# Binder mutations against an Elizabethkingia PepSY-like protein

The target is a putative beta-lactamase-inhibitor-like, PepSY-like domain-containing protein from Elizabethkingia.

Target sequence: MKKVFLTVLSVFTLSTAFISCNDGGDIAIETTEVKTTDLPVKAQAFLTAGYGDVQVKEVRKADIGDGKFAYTVELVDGSRIDFDNNGDWTTIDSKVKPVPTAAVPAAITAYIKTNYQPGDVITYINKNQKGYFVKITNNIKLTFDANGNFTNNGW

Starting minibinder sequence: QPEISREELREIMEEIERLLREEPDFERMWRLNEAYDMAFEILMSGGRYYPEWVERLREMLRRAEQ

Computed backbone of the complex, before any changes:
Amino acid sequence: MKKVFLTVLSVFTLSTAFISCNDGGDIAIETTEVKTTDLPVKAQAFLTAGYGDVQVKEVRKADIGDGKFAYTVELVDGSRIDFDNNGDWTTIDSKVKPVPTAAVPAAITAYIKTNYQPGDVITYINKNQKGYFVKITNNIKLTFDANGNFTNNGW
Amino acid sequence: QPEISREELREIMEEIERLLREEPDFERMWRLNEAYDMAFEILMSGGRYYPEWVERLREMLRRAEQ
């Protein structure tokens, strides 16, 4: 029986039917362009260490609820890095150079080195509370758990 | 006029985060994550999204309900 499951998915259906609300909290829901120096210090350090050779095109900031913000950084090479409220990356979509090795859990790097070709590199990595979603060369998609252990081909 | 509001996107993202905490199934988990990521990209676009991104998000949500 999947009663709890169906109840929760019903909320999805309700949530996607819509309510356009403009209340008095404009700044709480606004996505705005900000300066690179407005990023959390940890995010600034990441950009310097991993993408210091690529200019920033735009930084955007949005309220994601509970007094927390999220940030998107677009680089001039088309790459995108998303950061959470603490300045930890959540998505890296690296269009030209590989995702910086320092950003990737060592277990993930080791798995790819063992199971793929020496020229295969990570081009995309996304993480959530369950683990990591990775693309490597030739758009091969892999998943890993929160500890960096391989779980599945595909996603 | 926007095809989806910022508040709607936040609600979708919050709901997906709640669902992910309890989701045991790998395929449903990654479908939920794809939908979250699409909603996030639309939100962070600052209104500069293609209309087909919203259509794609809605399809992702329908797939995640299965």

All structures and binding effects described here are predicted by computation, not measured.

## Step 1: Arg21Leu

Arg21, in the binder's first helix, only grazes the target's Gln129 and Lys130. With leucine there, predicted affinity is lower than for the starting design, which remains the reference. Leucine brushes the same two residues just as lightly, so the contacts do not explain the drop.

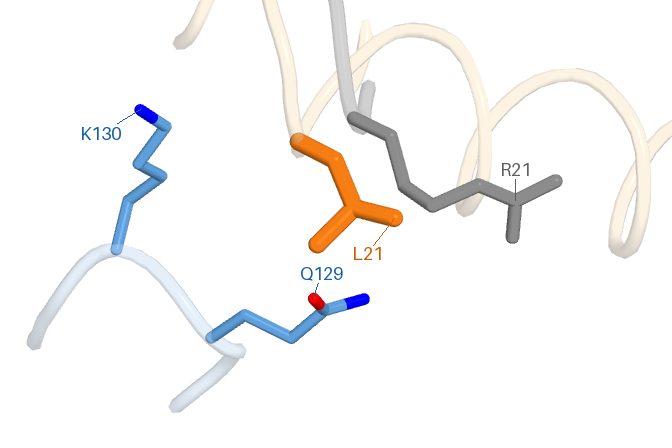
Arg21Leu beside target Gln129 and Lys130, with the old side chain gray, the new one orange and target residues blue. These views use one predicted model apiece and draw its polar contacts as dashes; the text counts only contacts that most of the models share.

## Step 2: Leu19Ala/Glu23Asn

Binder Leu19, in helix 1, rests against target Val8, while Glu23, in the following loop, makes a backbone hydrogen bond with target Lys130. The pair is computed to be strongly unfavorable and is dropped. No reliable binding pose emerges. Shortening the leucine may remove useful hydrophobic packing, but the two effects cannot be separated.

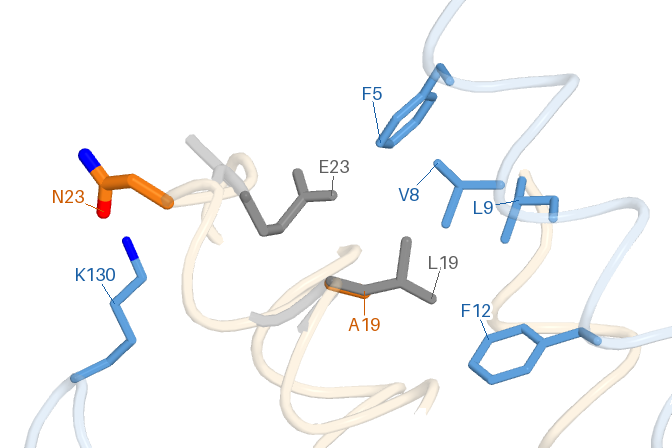
Leu19Ala/Glu23Asn overlaid on the reference pose, with target Phe5, Val8, Leu9, Phe12 and Lys130.

## Step 3: Arg10Ile

Arg10, in binder helix 1, lies against target Ile64. The isoleucine variant underperforms badly in silico and is discarded. It still touches Ile64, but the binder shifts, gaining contacts with target Ile29 and Phe12 while its Leu43 loses target Thr31 and Ala62. Arginine's reach and polar tip may matter here, even beside a hydrophobic partner.

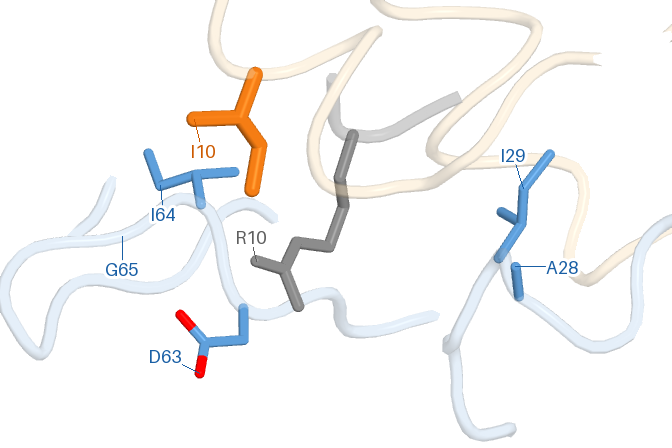
Arg10Ile with target Ala28, Ile29, Asp63, Ile64 and Gly65.

## Step 4: Glu23Ala/Ala64Ser

This step replaces the binder's Glu23, with its backbone hydrogen bond to target Lys130, and its Ala64, a helix 3 residue with no stable target contact. Predicted affinity is far lower, and the reference stands. The variant cannot be placed confidently on the target. Serine favors helices less than alanine and could unsettle the binder's fold, though neither mutation is isolated here.

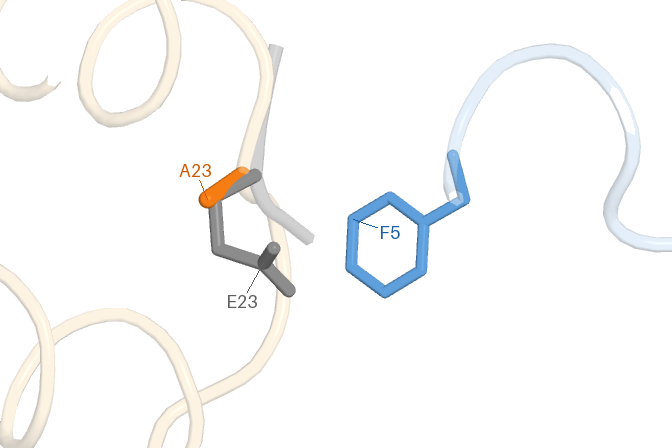
Glu23Ala overlaid on the reference pose, with target Phe5.

## Step 5: Leu32Glu

Leu32, in binder helix 2, has no lasting contact with the target. Glutamate at this position is computed to be highly unfavorable and is not kept. The predicted pose becomes uncertain. Leucine may help hold the binder's helices together, a job that a charged side chain does poorly.

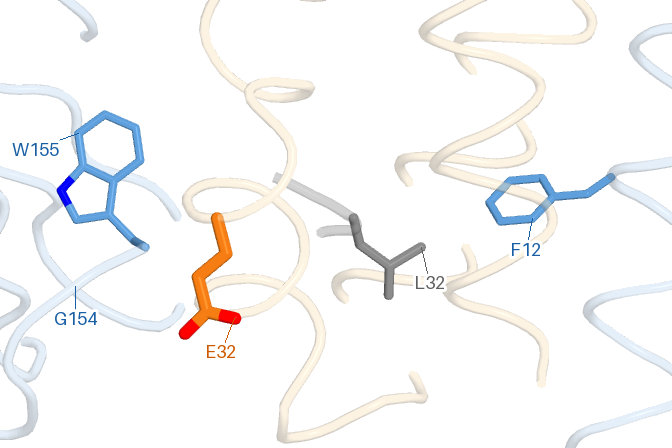
Leu32Glu overlaid on the reference pose, with target Phe12, Gly154 and Trp155.

## Step 6: Glu15Asp/Ile16Arg

In binder helix 1, Glu15 leans on target Val8 and Phe12, while Ile16 makes no consistent target contact. The double mutant underperforms in silico, leaving the reference unchanged.

Neither new residue engages the target steadily. The pose moves: binder Trp30 gains target Asn128, Gly131 and Tyr132, but binder Met29 and Asn33 lose target Phe133. Aspartate's poor helix propensity or a charge in place of isoleucine could be responsible.

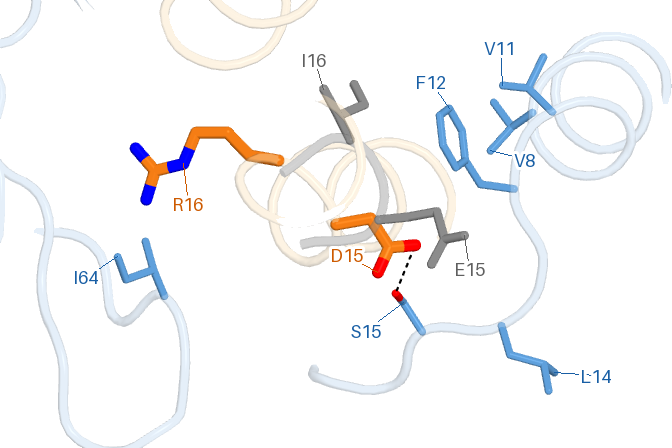
Glu15Asp/Ile16Arg with target Val8, Val11, Phe12, Leu14, Ser15 and Ile64.

## Step 7: Phe26Met/Glu34Leu

Both positions belong to binder helix 2, where Phe26 sits against target Thr143 and Glu34 skims target Trp155. Predicted affinity is much lower, so the pair is set aside. No dependable pose is found. Flexible methionine may be a poor substitute for a flat aromatic ring, although the new leucine could also contribute.

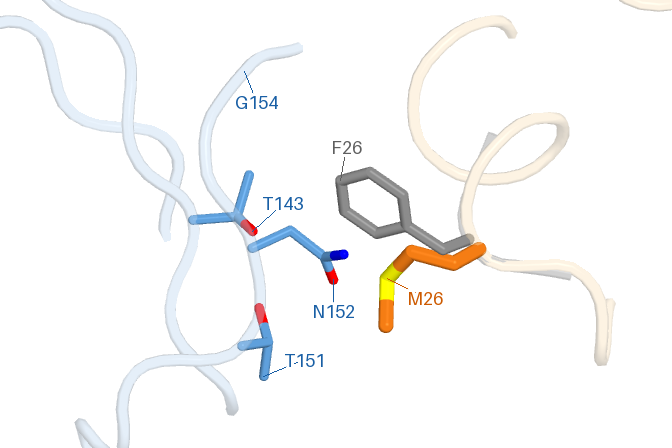
Phe26Met overlaid on the reference pose, with target Thr143, Thr151, Asn152 and Gly154.

## Step 8: Arg6Ala

Arg6, near the start of binder helix 1, packs against target Glu30. The alanine variant outperforms the starting design in silico and becomes the reference.

Alanine makes no steady contact in this model, but the pose shifts and binder Arg10 gains a hydrogen bond to the backbone of target Asp63. Removing the long, charged side chain may let the helix settle more favorably, so the benefit appears indirect.

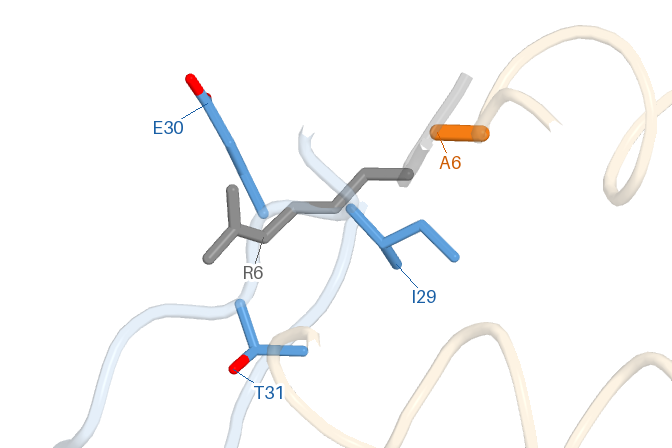
Arg6Ala with target Ile29, Glu30 and Thr31.

## Step 9: Arg21Leu

The mutation from step 1 returns on the Arg6Ala background, where binder Arg21 still has only glancing contact with target Gln129 and Lys130. Predicted affinity is essentially unchanged, and arginine stays. Leucine remains marginal at the interface, while binder Tyr49 picks up target Ile27. A mutation's effect can evidently depend on its background, though this one helps in neither.

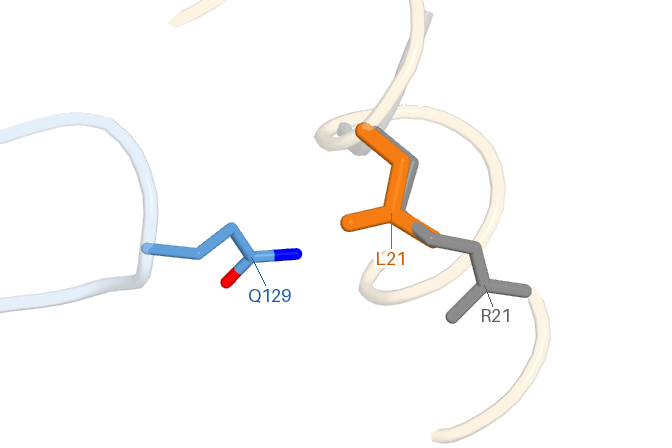
Arg21Leu with target Gln129.

## Step 10: Glu14Arg/Asp37Glu

Binder Glu14, in helix 1, sits near the like-charged target Asp66. Binder Asp37, in helix 2, hydrogen-bonds to target Tyr124 and Asn126. The combination is computed to be favorable, and both mutations join Arg6Ala in the reference.

Arg14 forms a salt bridge with Asp66. The longer Glu37 hydrogen-bonds to target Thr91 and Asn126 and packs against the latter, although it loses Tyr124 and approaches the negative target Asp82. Binder Leu20 also gains a backbone hydrogen bond with target Lys130, and binder Leu43 meets target Ile64. Turning repulsion into attraction is a plausible benefit, but neither mutation is tested alone.

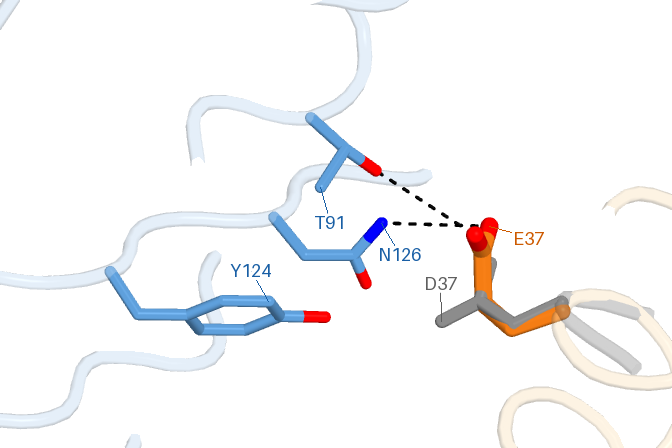
Asp37Glu with target Thr91, Tyr124 and Asn126.

## Step 11: Ile4Phe/Arg10Tyr

Ile4, in the binder's N-terminal loop, lightly touches target Ile27 and Ile29. Binder Arg10 packs against target Asp63 and Ile64 and hydrogen-bonds to the Asp63 backbone. This variant underperforms by a wide margin in silico and is not retained.

Phe4 reaches target Phe12, while Tyr10 packs against target Ile64 and Gly65 and hydrogen-bonds to Asp66 and the Ile64 backbone. However, binder Met13 and Leu43 lose Ile64, and binder Leu20 loses its bond with target Lys130. Together with step 3, this suggests that arginine suits this acid-flanked loop, though Phe4 may share responsibility.

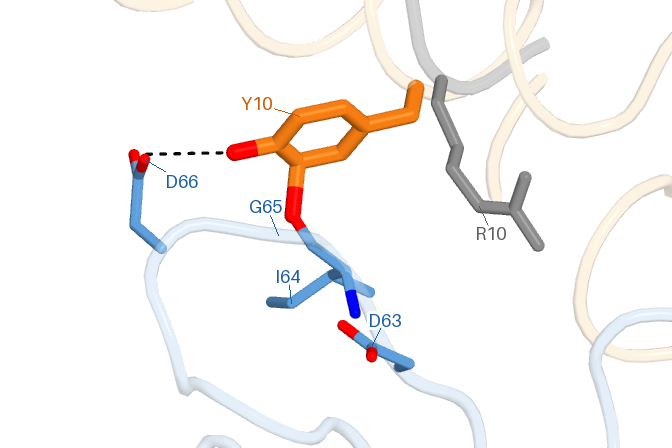
Arg10Tyr with target Asp63, Ile64, Gly65 and Asp66.

## Step 12: Glu23Arg/Ile42Arg

Binder Glu23 retains its backbone hydrogen bond with target Lys130, and Ile42, in binder helix 2, just reaches target Ile29. Two arginines here are computed to be very unfavorable, so the reference holds. The complex has no trustworthy pose. Positive charge near Lys130, or the loss of a hydrophobic residue that may support the binder's fold, could account for it.

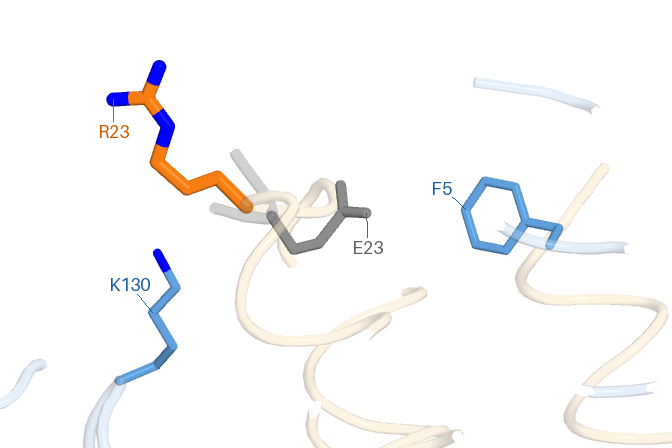
Glu23Arg overlaid on the reference pose, with target Phe5 and Lys130.

## Step 13: Glu3Leu/Glu37Asn

Glu3, in the binder's N-terminal loop, has no regular target partner. Binder Glu37 hydrogen-bonds to target Thr91 and Asn126, close to the like charge of Asp82. The variant performs on par with the reference in silico and is not adopted.

Leu3 finds target Phe18. Asn37 keeps the Asn126 bond and removes the repulsion, but gives up Thr91. Elsewhere, binder Leu61 gains target Phe12 and binder Leu43 loses target Ile64. These gains and losses may cancel.

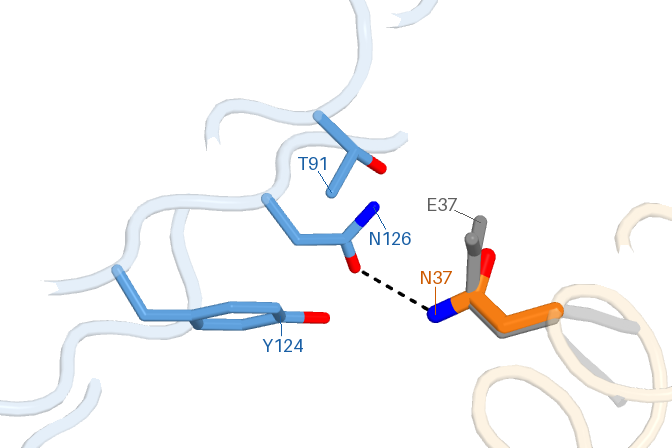
Glu37Asn with target Thr91, Tyr124 and Asn126.

## Step 14: Glu23Ala

Here binder Glu23, the loop residue with a backbone hydrogen bond to target Lys130, changes on its own. The mutation is computed to be about neutral, and glutamate is retained.

Alanine has only faint contact with Lys130. Binder Leu20 trades its bond with Lys130 for packing against target Asn128, and binder Glu37 loses target Thr91. Glutamate thus seems dispensable, which points toward the partner mutations or the combinations in steps 2, 4 and 12, although the first two had a different background.

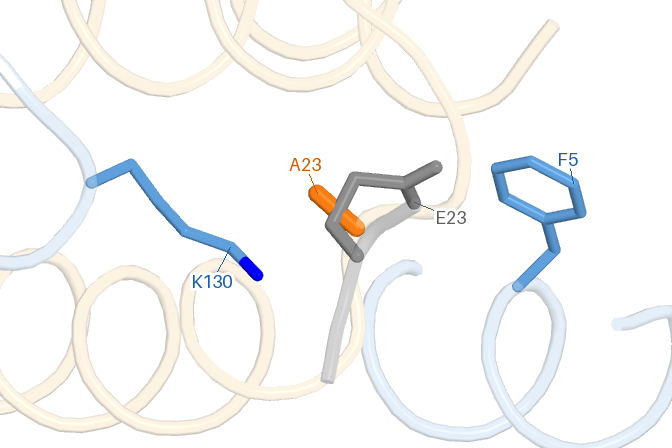
Glu23Ala with target Phe5 and Lys130.

## Step 15: Ala6Leu/Glu15Phe

In the current reference, binder Ala6 rests on target Ile29 and binder Glu15 grazes target Thr7. Enlarging both helix 1 residues leaves predicted affinity about level, so neither change is carried forward.

Leu6 packs against target Asp26 and Glu30, with a backbone hydrogen bond to Asp26, and Phe15 meets target Phe5. As the pose shifts, binder Leu9 and Tyr49 lose target Ile29, while Leu9 gains target Ile27 and binder Leu43 bonds with target Thr31. The added bulk seems to exchange contacts without improving the fit.

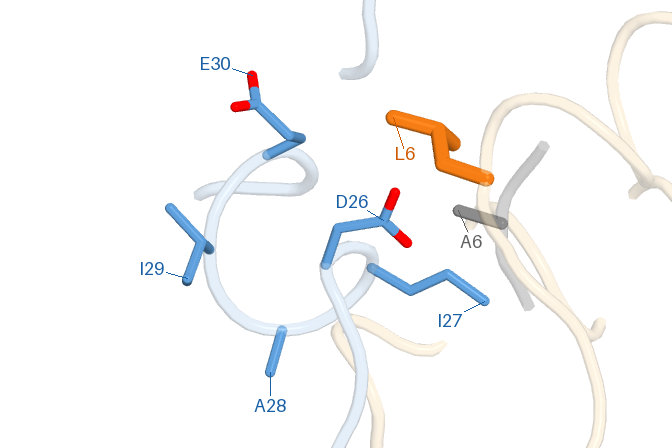
Ala6Leu with target Asp26, Ile27, Ala28, Ile29 and Glu30.

## Step 16: Met44Tyr

Met44, in binder helix 2, nestles against Ala62, Ala70, Tyr71 and Thr72 on the target's strands and makes a backbone hydrogen bond with target Arg60. With tyrosine, predicted affinity is far lower, and methionine stays. No convincing pose remains. A broad, rigid ring probably cannot fit where the slender methionine does.

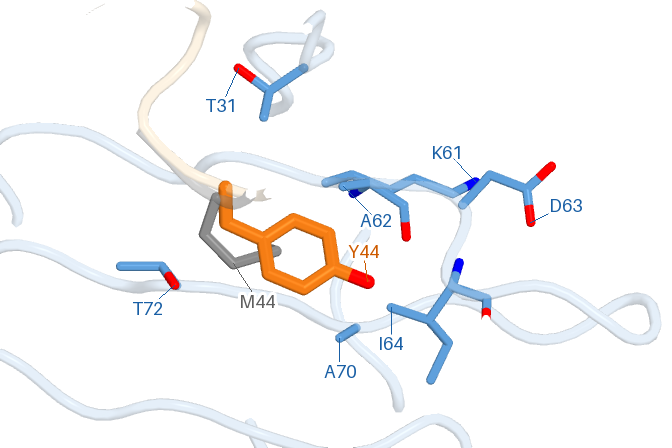
Met44Tyr overlaid on the reference pose, with target Thr31, Lys61, Ala62, Asp63, Ile64, Ala70 and Thr72.

## The resulting design

The best design is Arg6Ala/Glu14Arg/Asp37Glu. Its predicted affinity is far higher than that of the starting design, and its interface is modelled with confidence.

Final sequence: QPEISAEELREIMREIERLLREEPDFERMWRLNEAYEMAFEILMSGGRYYPEWVERLREMLRRAEQ

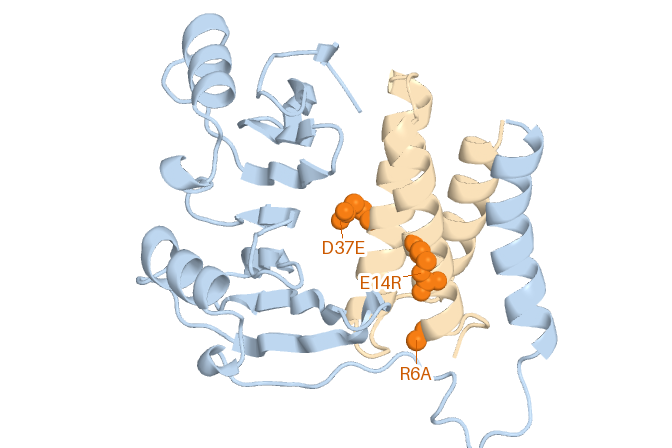
The final complex, with the target pale blue, the binder pale orange and side chains that differ from the start shown as orange spheres.

## What this target wants from a binder

Along binder helix 1, the predictions favor arginines at positions 10 and 14, facing the target's acidic stretch from Asp63 to Asp66, and Met13 against target Ile64. At position 6, they prefer alanine to arginine.

On helix 2, they favor flexible, hydrophobic Met44 against the target's strands, and a hydrogen-bonding side chain at position 37 appears to suit target Asn126. Other modelled contacts are never tested individually. Binder Phe26 meets target Thr143 and Asn152, Met29 and Trp30 cover target Phe133, Asn33 bonds to target Asn126 and Asn128, and Phe40 lies on target Ala70 and Asp82. Binder Glu41 and Arg48 form salt bridges with target Arg80 and Glu58, respectively.

The predictions argue against tyrosine at binder position 44, against replacing Arg10, and against glutamate in place of Leu32, even though that leucine has no steady target contact. Paired mutations suggest similar caution with binder Ile16, Leu19, Phe26, Ile42 and Ala64. Extra hydrophobic contacts from binder positions 3, 6 and 15 bring no predicted gain in the combinations tried.